# Fitting a nanobody to an acidic loop on FliW

An acidic loop beside a hydrophobic patch poses an awkward chemical problem. Carboxylates are costly to pull out of water unless they find polar partners, nonpolar side chains favor burial, and exposed backbone needs hydrogen bonds at the right angles. The flagellar assembly factor FliW, from Bacillota, presented all three demands to a nanobody within one small site.

All the structures and binding outcomes described here came from computation, and none was measured at the bench.

Target sequence: MIVETRRFGSLEIEEKDIIFIVGGMLGFEDKNKYILLDHDQETPFKWLQSIQDPELAFVVMEPFIFYPDYEFDLPEEDVRVLGLAKPEQARVFTVLVVPEDVKKITANLKAPIVINLSNKKGKQVILTDDRYPVKYPLFQAEQGQGGL

Starting nanobody: QVQLQESGGGLVQPGGSLRLSCAASGYTFDIYDMSWVRQAPGEGREWVSYISWNGGTTYYADSVKGRFTIARDNVKNTLYLLMDSLKSDDTAVYYCARNPFRLGRTIKIDNIDVWGQGTQVTVSS

Folding the sequences together gives this model.
């Protein structure tokens, strides 16, 4: 099928590549069908592009790359909804906010996206752990040790 | 409804053995790590043992290592604790416990989201 995007123009995609985000993304709950696109061959960034709105896409990144100890429990209802049969099927992404000054890039650690890549079902879950803010800086200016 | 039901507790002499069983129902047993936790009279809860969802990894508290064996049967949805060389210090209520489905690098063996009712083990001469 052909999908229009603002950023990538017309893309030919297969139905098997469509990720269904159960309940949609926060603030965009009426859009629940996305594709995952590489941002660049050499970076860990990806685009979560809506196939229902050409203007809607999120920059996402696996949090373990910049926060190796990132961890959370997934409620049983979400495990069942995502059809997880073993832990290795799950992939975790966080939404990035990318300003003009890339040193001010932040990740939403409070609301990760969990995707079962085997069946293409995903859900954005909200964590109750106080360690995980909505705006986690990827670069720590005072300590000089950035996540990239 | 998620349920964990323990059995096999009782009165035993020091040096004796017991086998605890835990029947699990209401969830997909074979994707969850499981634990045994005990509570002695007037004491807090003490983690005893852990087994991963596939049985590939086990951990034991130092106080029971070499004497207790955790096992699971993912066909029968049953968790076991084989207790040998029992001591008076092992007297407690033993709980079957489910660890939550965890994403991340770190295993938190004492993090529990479902508890059984408990079974009494009494080691007494």

Residues are numbered sequentially along each chain, without an antibody numbering scheme. In the starting model, the nanobody's third binding loop, CDR3, ran along the target stretch carrying D69, E71, D73 and E76. Nearby, I31 in CDR1 rested on target A85, and W53 in CDR2 on target K86 and P87.

A script chose the swaps, all of them in the nanobody. Each mutant was built on, and compared with, the best design up to that point, called the working design.

## G104V

G104V put a branched side chain on a CDR3 glycine that only grazed target F64, Y70 and E71. Predicted binding was reduced, and the starting design stayed. The mutant could not be placed reliably on FliW. Valine may have lacked room, or the loop may have needed a backbone shape that glycine adopts more easily.

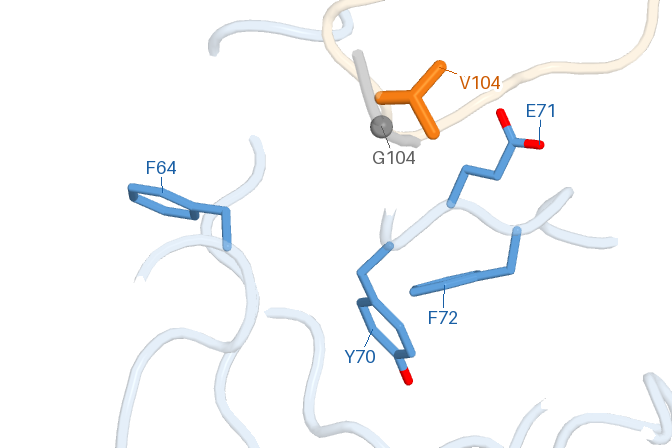
G104V, with the old residue in gray, the new side chain in orange, and target F64, Y70, E71 and F72 in blue. These views use one predicted model apiece and draw its polar contacts as dashes; only those that persist from model to model count as bonds in the text.

## T106H

T106 in CDR3 made only glancing contact with target E71. Swapping it for histidine was predicted to strengthen binding, and this mutant became the working design.

H106 lay against target D69 and hydrogen-bonded to it, probably because its polar ring reached farther than threonine could. The salt bridge between nanobody K108 and target E71 disappeared, apparently an affordable loss.

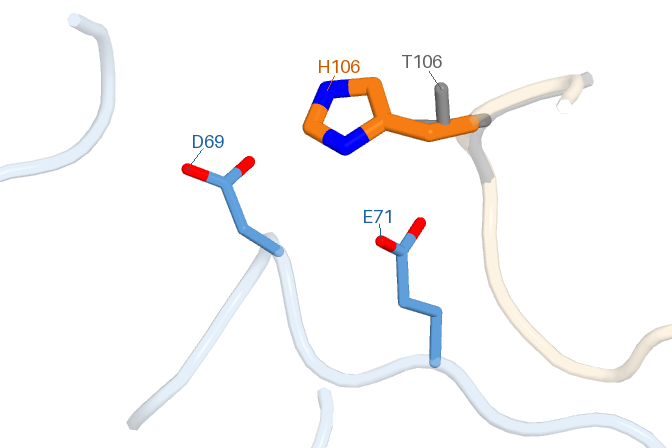
T106H beside target D69 and E71.

## R102W

R102W replaced a CDR3 arginine that leaned on target E71 and formed salt bridges with E71 and D73, while also sitting near the target's positive R131. Predicted binding was greatly reduced, so arginine stayed. No dependable binding geometry emerged. A bulky, neutral indole cannot form salt bridges, which likely made it a poor match for the two carboxylates.

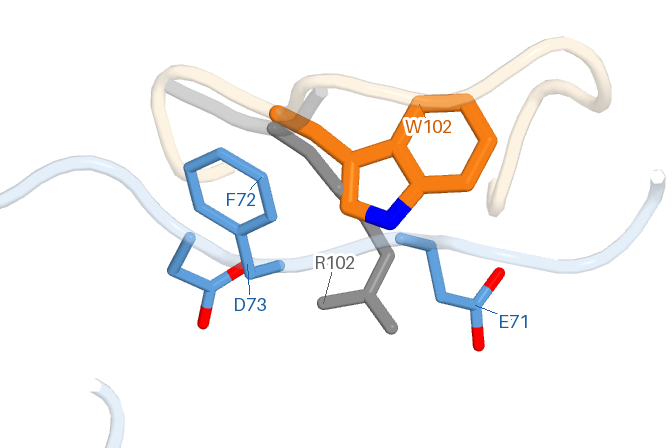
R102W with target E71, F72 and D73.

## F101V+G104Y

This mutant changed two CDR3 residues. F101 shared a backbone hydrogen bond with target L74 and set its ring against L74, V79, L84 and P87, while G104 skimmed target F64, Y70 and E71.

The pair was predicted to weaken binding severely and was dropped. The modelled complex was too uncertain to read. Valine may have covered too little of the hydrophobic patch, tyrosine may have crowded the loop, or both.

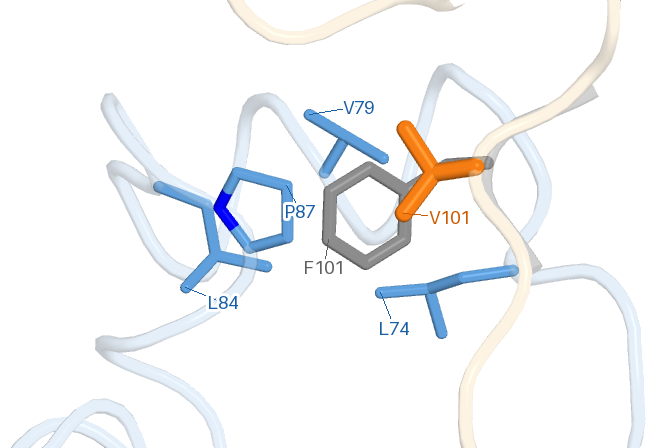
The F101V swap among target L74, V79, L84 and P87.

## F101L+R105P

Here F101, on that same hydrophobic patch, became leucine. Proline replaced CDR3's R105, which had touched target P68, hydrogen-bonded to its backbone and formed a salt bridge with target D69. Predicted binding improved, and both swaps joined the working design.

L101 kept the backbone bond to target L74 and rested on V79, while P105 settled against target D69. The contacts became sparser, so they did not explain the gain. Leucine may have fitted more comfortably, and proline may have stiffened the loop in a useful shape, but this mutant could not separate the two.

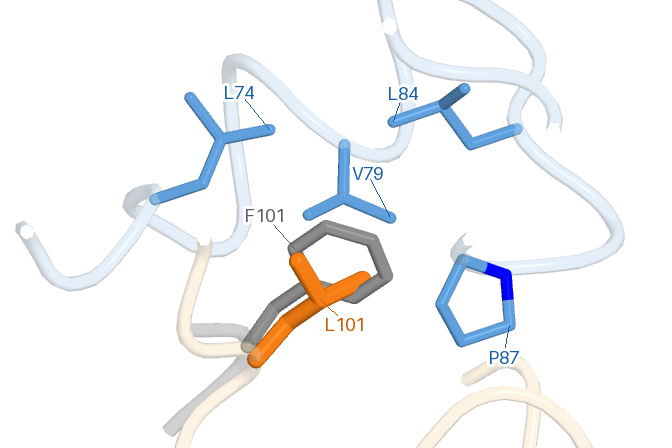
The F101L swap with target L74, V79, L84 and P87.

## K108S

K108 in CDR3 had been without a stable target partner since losing its salt bridge. With serine in its place, predicted binding was improved, and the swap was carried forward.

S108 just brushed target D73. Elsewhere, nanobody L101 gained contact with target P87, and nanobody R102 no longer sat close to the like charge of target R131. The benefit may therefore have been indirect, with the smaller residue letting the loop settle differently.

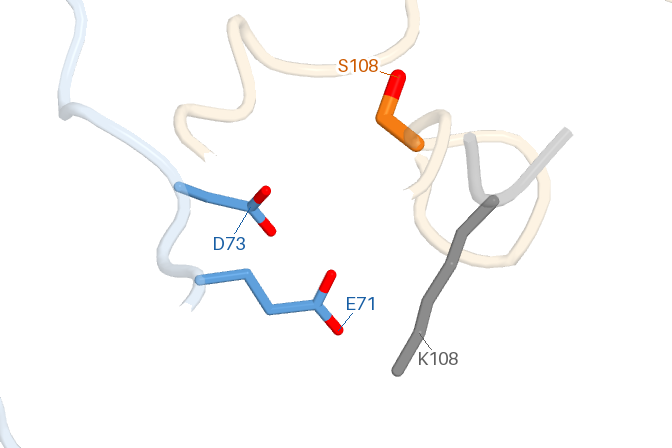
K108S near target E71 and D73.

## L103Y+G104S

L103 in CDR3 made a backbone hydrogen bond with target F72 and nestled among F72, A90, V92 and V114. It became tyrosine, while neighboring G104, still grazing target F64, Y70 and E71, became serine.

Together they were predicted to weaken binding sharply, and neither was kept. The nanobody found no convincing position. Tyrosine's size and hydroxyl plausibly suited the nonpolar pocket poorly, though losing the glycine could also have been responsible.

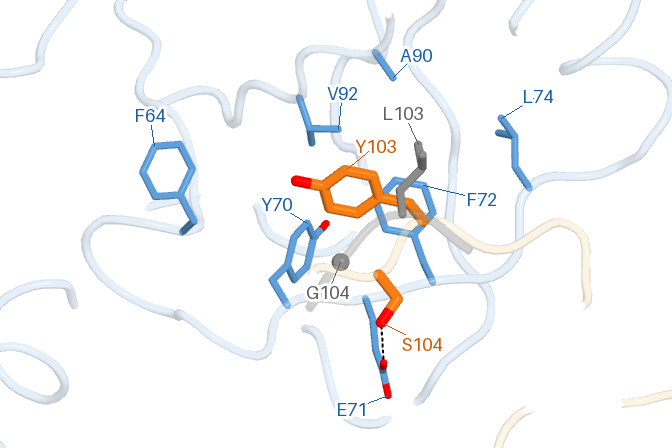
L103Y+G104S with target residues including F64, F72, A90 and V92.

## L101K+P105H

Lysine replaced L101, which touched target V79 and P87, and histidine replaced P105, which lay on target D69. Predicted binding was heavily reduced, leaving the working design as it was. There was no trustworthy complex to inspect. Burying a charge on a hydrophobic patch is usually expensive, and removing proline may also have loosened the loop.

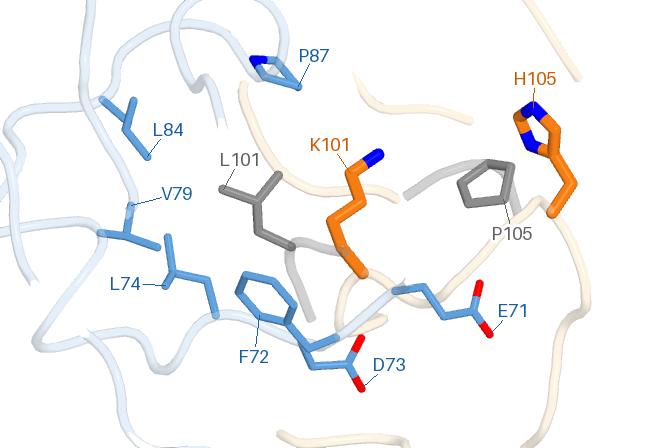
L101K+P105H laid onto the working design's pose, with target residues including L74, V79, L84 and P87.

## L103R

L103R changed only the leucine seated among target F72, A90, V92 and V114. The swap was predicted to weaken binding greatly and was discarded. Although the mutant could not be positioned with confidence, the chemistry suggested a reason: even on an acidic face, this particular pocket offered arginine's charge nothing to pair with.

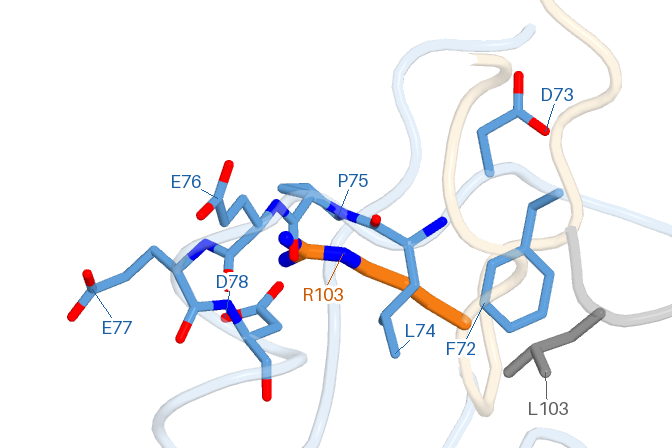
L103R overlaid on the working design's pose, alongside target F72 through D78.

## R98K+L101V

Two conservative swaps came together here. R98, at the base of CDR3, formed a salt bridge with the target's helical E76, and L101 contacted target V79 and P87. Predicted binding was much reduced, and both were set aside.

K98 kept the salt bridge, and V101 kept the backbone bond while touching target L74 and V79, so the contacts gave little explanation. Lysine's different hydrogen-bonding geometry or valine's branching close to the backbone might have mattered.

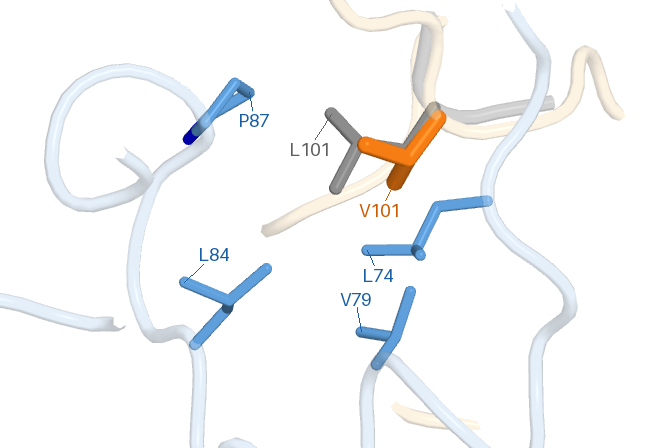
The L101V swap against target L74, V79, L84 and P87.

## W53L

In the working design, W53 of CDR2 lay on target P87 and E88, both in a helix. Leucine left predicted binding essentially unchanged, and tryptophan was retained.

L53 touched only target P87. Nanobody L101 lost its own contact with that proline, while nanobody L103 gained one with target L74. The large indole seemed to contribute little that leucine could not.

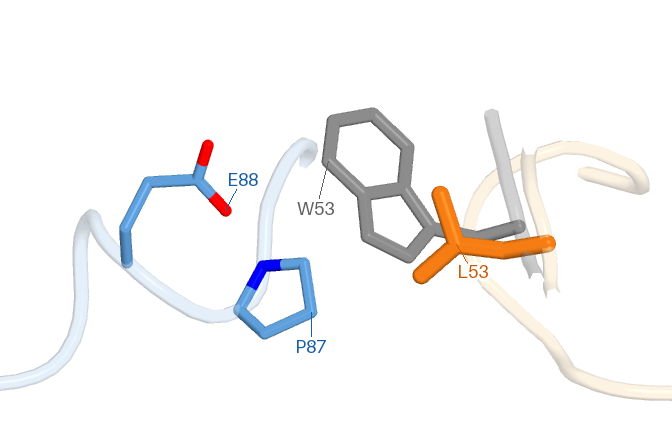
W53L next to target P87 and E88.

## P100Y

P100Y exchanged the CDR3 proline resting on target D73 for tyrosine. A large reduction in predicted binding followed, so proline stayed.

Y100 still touched target D73, but nanobody L101 lost its packing against target P87, as did nanobody R102 against target E71. The nanobody's D113 also came near target E76, bringing two negative charges together. Proline had probably helped hold its neighbors in position.

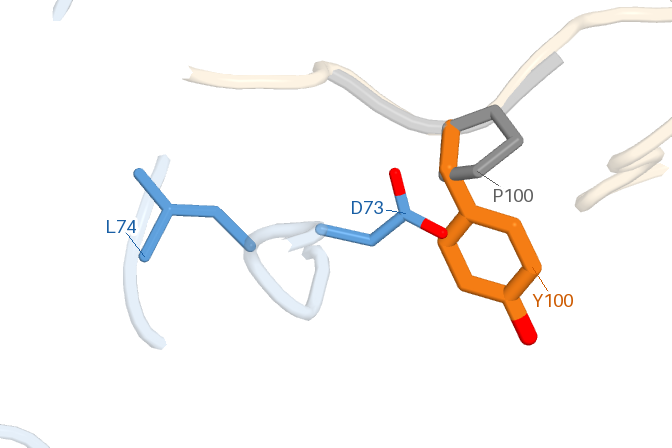
P100Y beside target D73 and L74.

## R98H

Histidine took the place of R98, the salt-bridge partner of target E76. This was predicted to weaken binding substantially and was not adopted. H98 made no lasting target contact, and nanobody V2 lay against E76 instead. Shorter than arginine and mostly neutral, histidine likely lacked both the reach and the charge to pair with the glutamate.

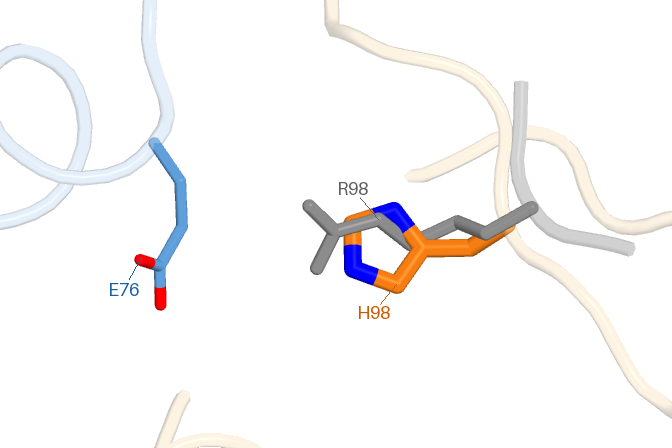
R98H with target E76.

## W53F

W53F put a smaller aromatic ring where tryptophan met target P87 and E88. Predicted binding was about the same, and the working design kept W53. Like leucine, phenylalanine held on to target P87 and gave up E88, suggesting that the contact with E88 mattered little.

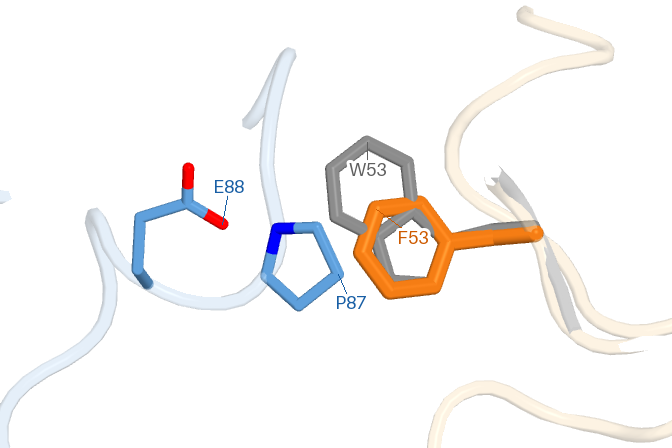
W53F near target P87 and E88.

## L101F

L101, in contact with target V79 and P87, was returned to the starting phenylalanine with P105 left in place. The reversal was predicted to weaken binding, so leucine remained.

F101 kept the backbone bond and spread across target L74, V79, L84 and P87. However, nanobody I31 lost its contacts with target L84, K86 and P87. The larger ring appeared to gain its packing at CDR1's expense. In this background, at least, leucine had an advantage of its own.

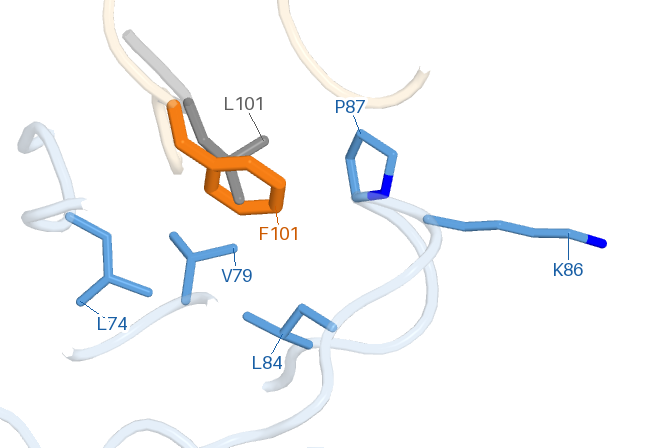
L101F among target L74, V79, L84, K86 and P87.

## G26L+G104R

Two glycines were replaced: G26 in CDR1, which had no consistent target contact, and G104, which lightly met target F64, Y70 and E71. Predicted binding was strongly reduced, and both glycines stayed.

L26 found no partner, while R104 lay against target F64. Nanobody Y27 gained contact with target R80, but nanobody L103 and H106 lost their packing on target A90 and D69, respectively. Arginine may have displaced its CDR3 neighbors, although an effect of G26L could not be excluded.

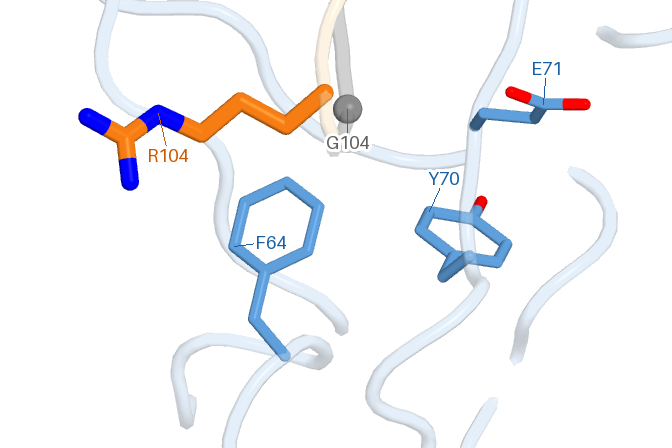
The G104R swap with target F64, Y70 and E71.

## R102K+P105V

R102, which formed salt bridges with target E71 and D73, became lysine, and P105, resting on target D69, became valine. Predicted binding fell steeply, and neither swap was kept. The model gave no clear placement for the nanobody. Lysine preserved the charge but may have spanned two carboxylates less well than arginine's broad guanidinium group. Losing proline's rigidity could equally have contributed.

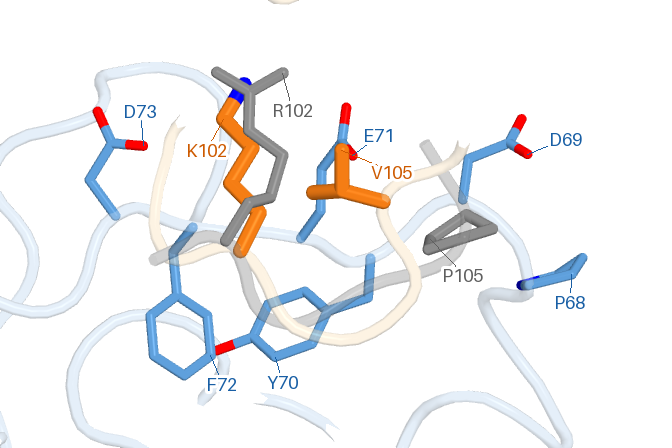
R102K+P105V along target P68 through D73.

## G104F

G104F introduced an aromatic ring at the glycine bordering target F64, Y70 and E71. It was predicted to weaken binding drastically and was rejected. As with G104V, no reliable complex formed in the model. Nearby aromatic residues apparently could not make up for a lack of space or for strain in the backbone.

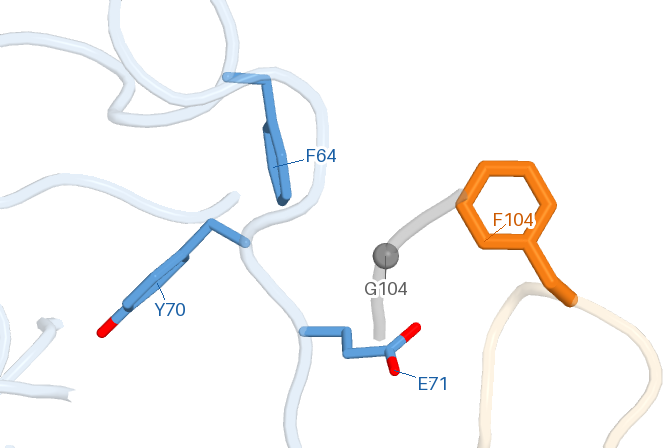
G104F laid onto the working design's pose, with target F64, Y70 and E71.

## The final design

The best design overall carried F101L+R105P+T106H+K108S. Its predicted binding was greatly improved over the start, and its interface was modelled with moderate confidence.

Final nanobody: QVQLQESGGGLVQPGGSLRLSCAASGYTFDIYDMSWVRQAPGEGREWVSYISWNGGTTYYADSVKGRFTIARDNVKNTLYLLMDSLKSDDTAVYYCARNPLRLGPHISIDNIDVWGQGTQVTVSS

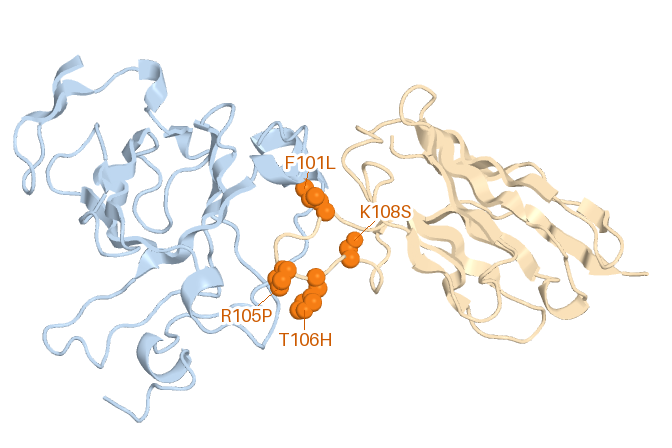
The whole final complex, with FliW in pale blue, the nanobody in pale orange, and the side chains that differ from the start as orange spheres.

## What FliW wants from a binder

The predictions favored a CDR3 that paired its backbone with target F72 and L74 and matched each side chain to its immediate surroundings. Leucine suited nanobody positions 101 and 103, the first against target V79 and P87, the second in the pocket of target F72, A90, V92 and V114. Arginine suited position 98, facing target E76, and position 102, between target E71 and D73.

Around that core, the models preferred proline at nanobody position 100, glycine at 104, histidine at 106 beside target D69 and E71, and serine over an unpaired lysine at 108. Proline at 105 was part of the best design but was never tested alone. Nanobody I31 covered target L84 through P87, while position 53 accepted tryptophan, phenylalanine or leucine about equally.

The predictions argued against adding a side chain at 104, putting charge into the hydrophobic sites, or giving up either arginine. They also discouraged extra bulk at 101, where a ring that touched more of the target appeared to cost the neighboring loop its packing.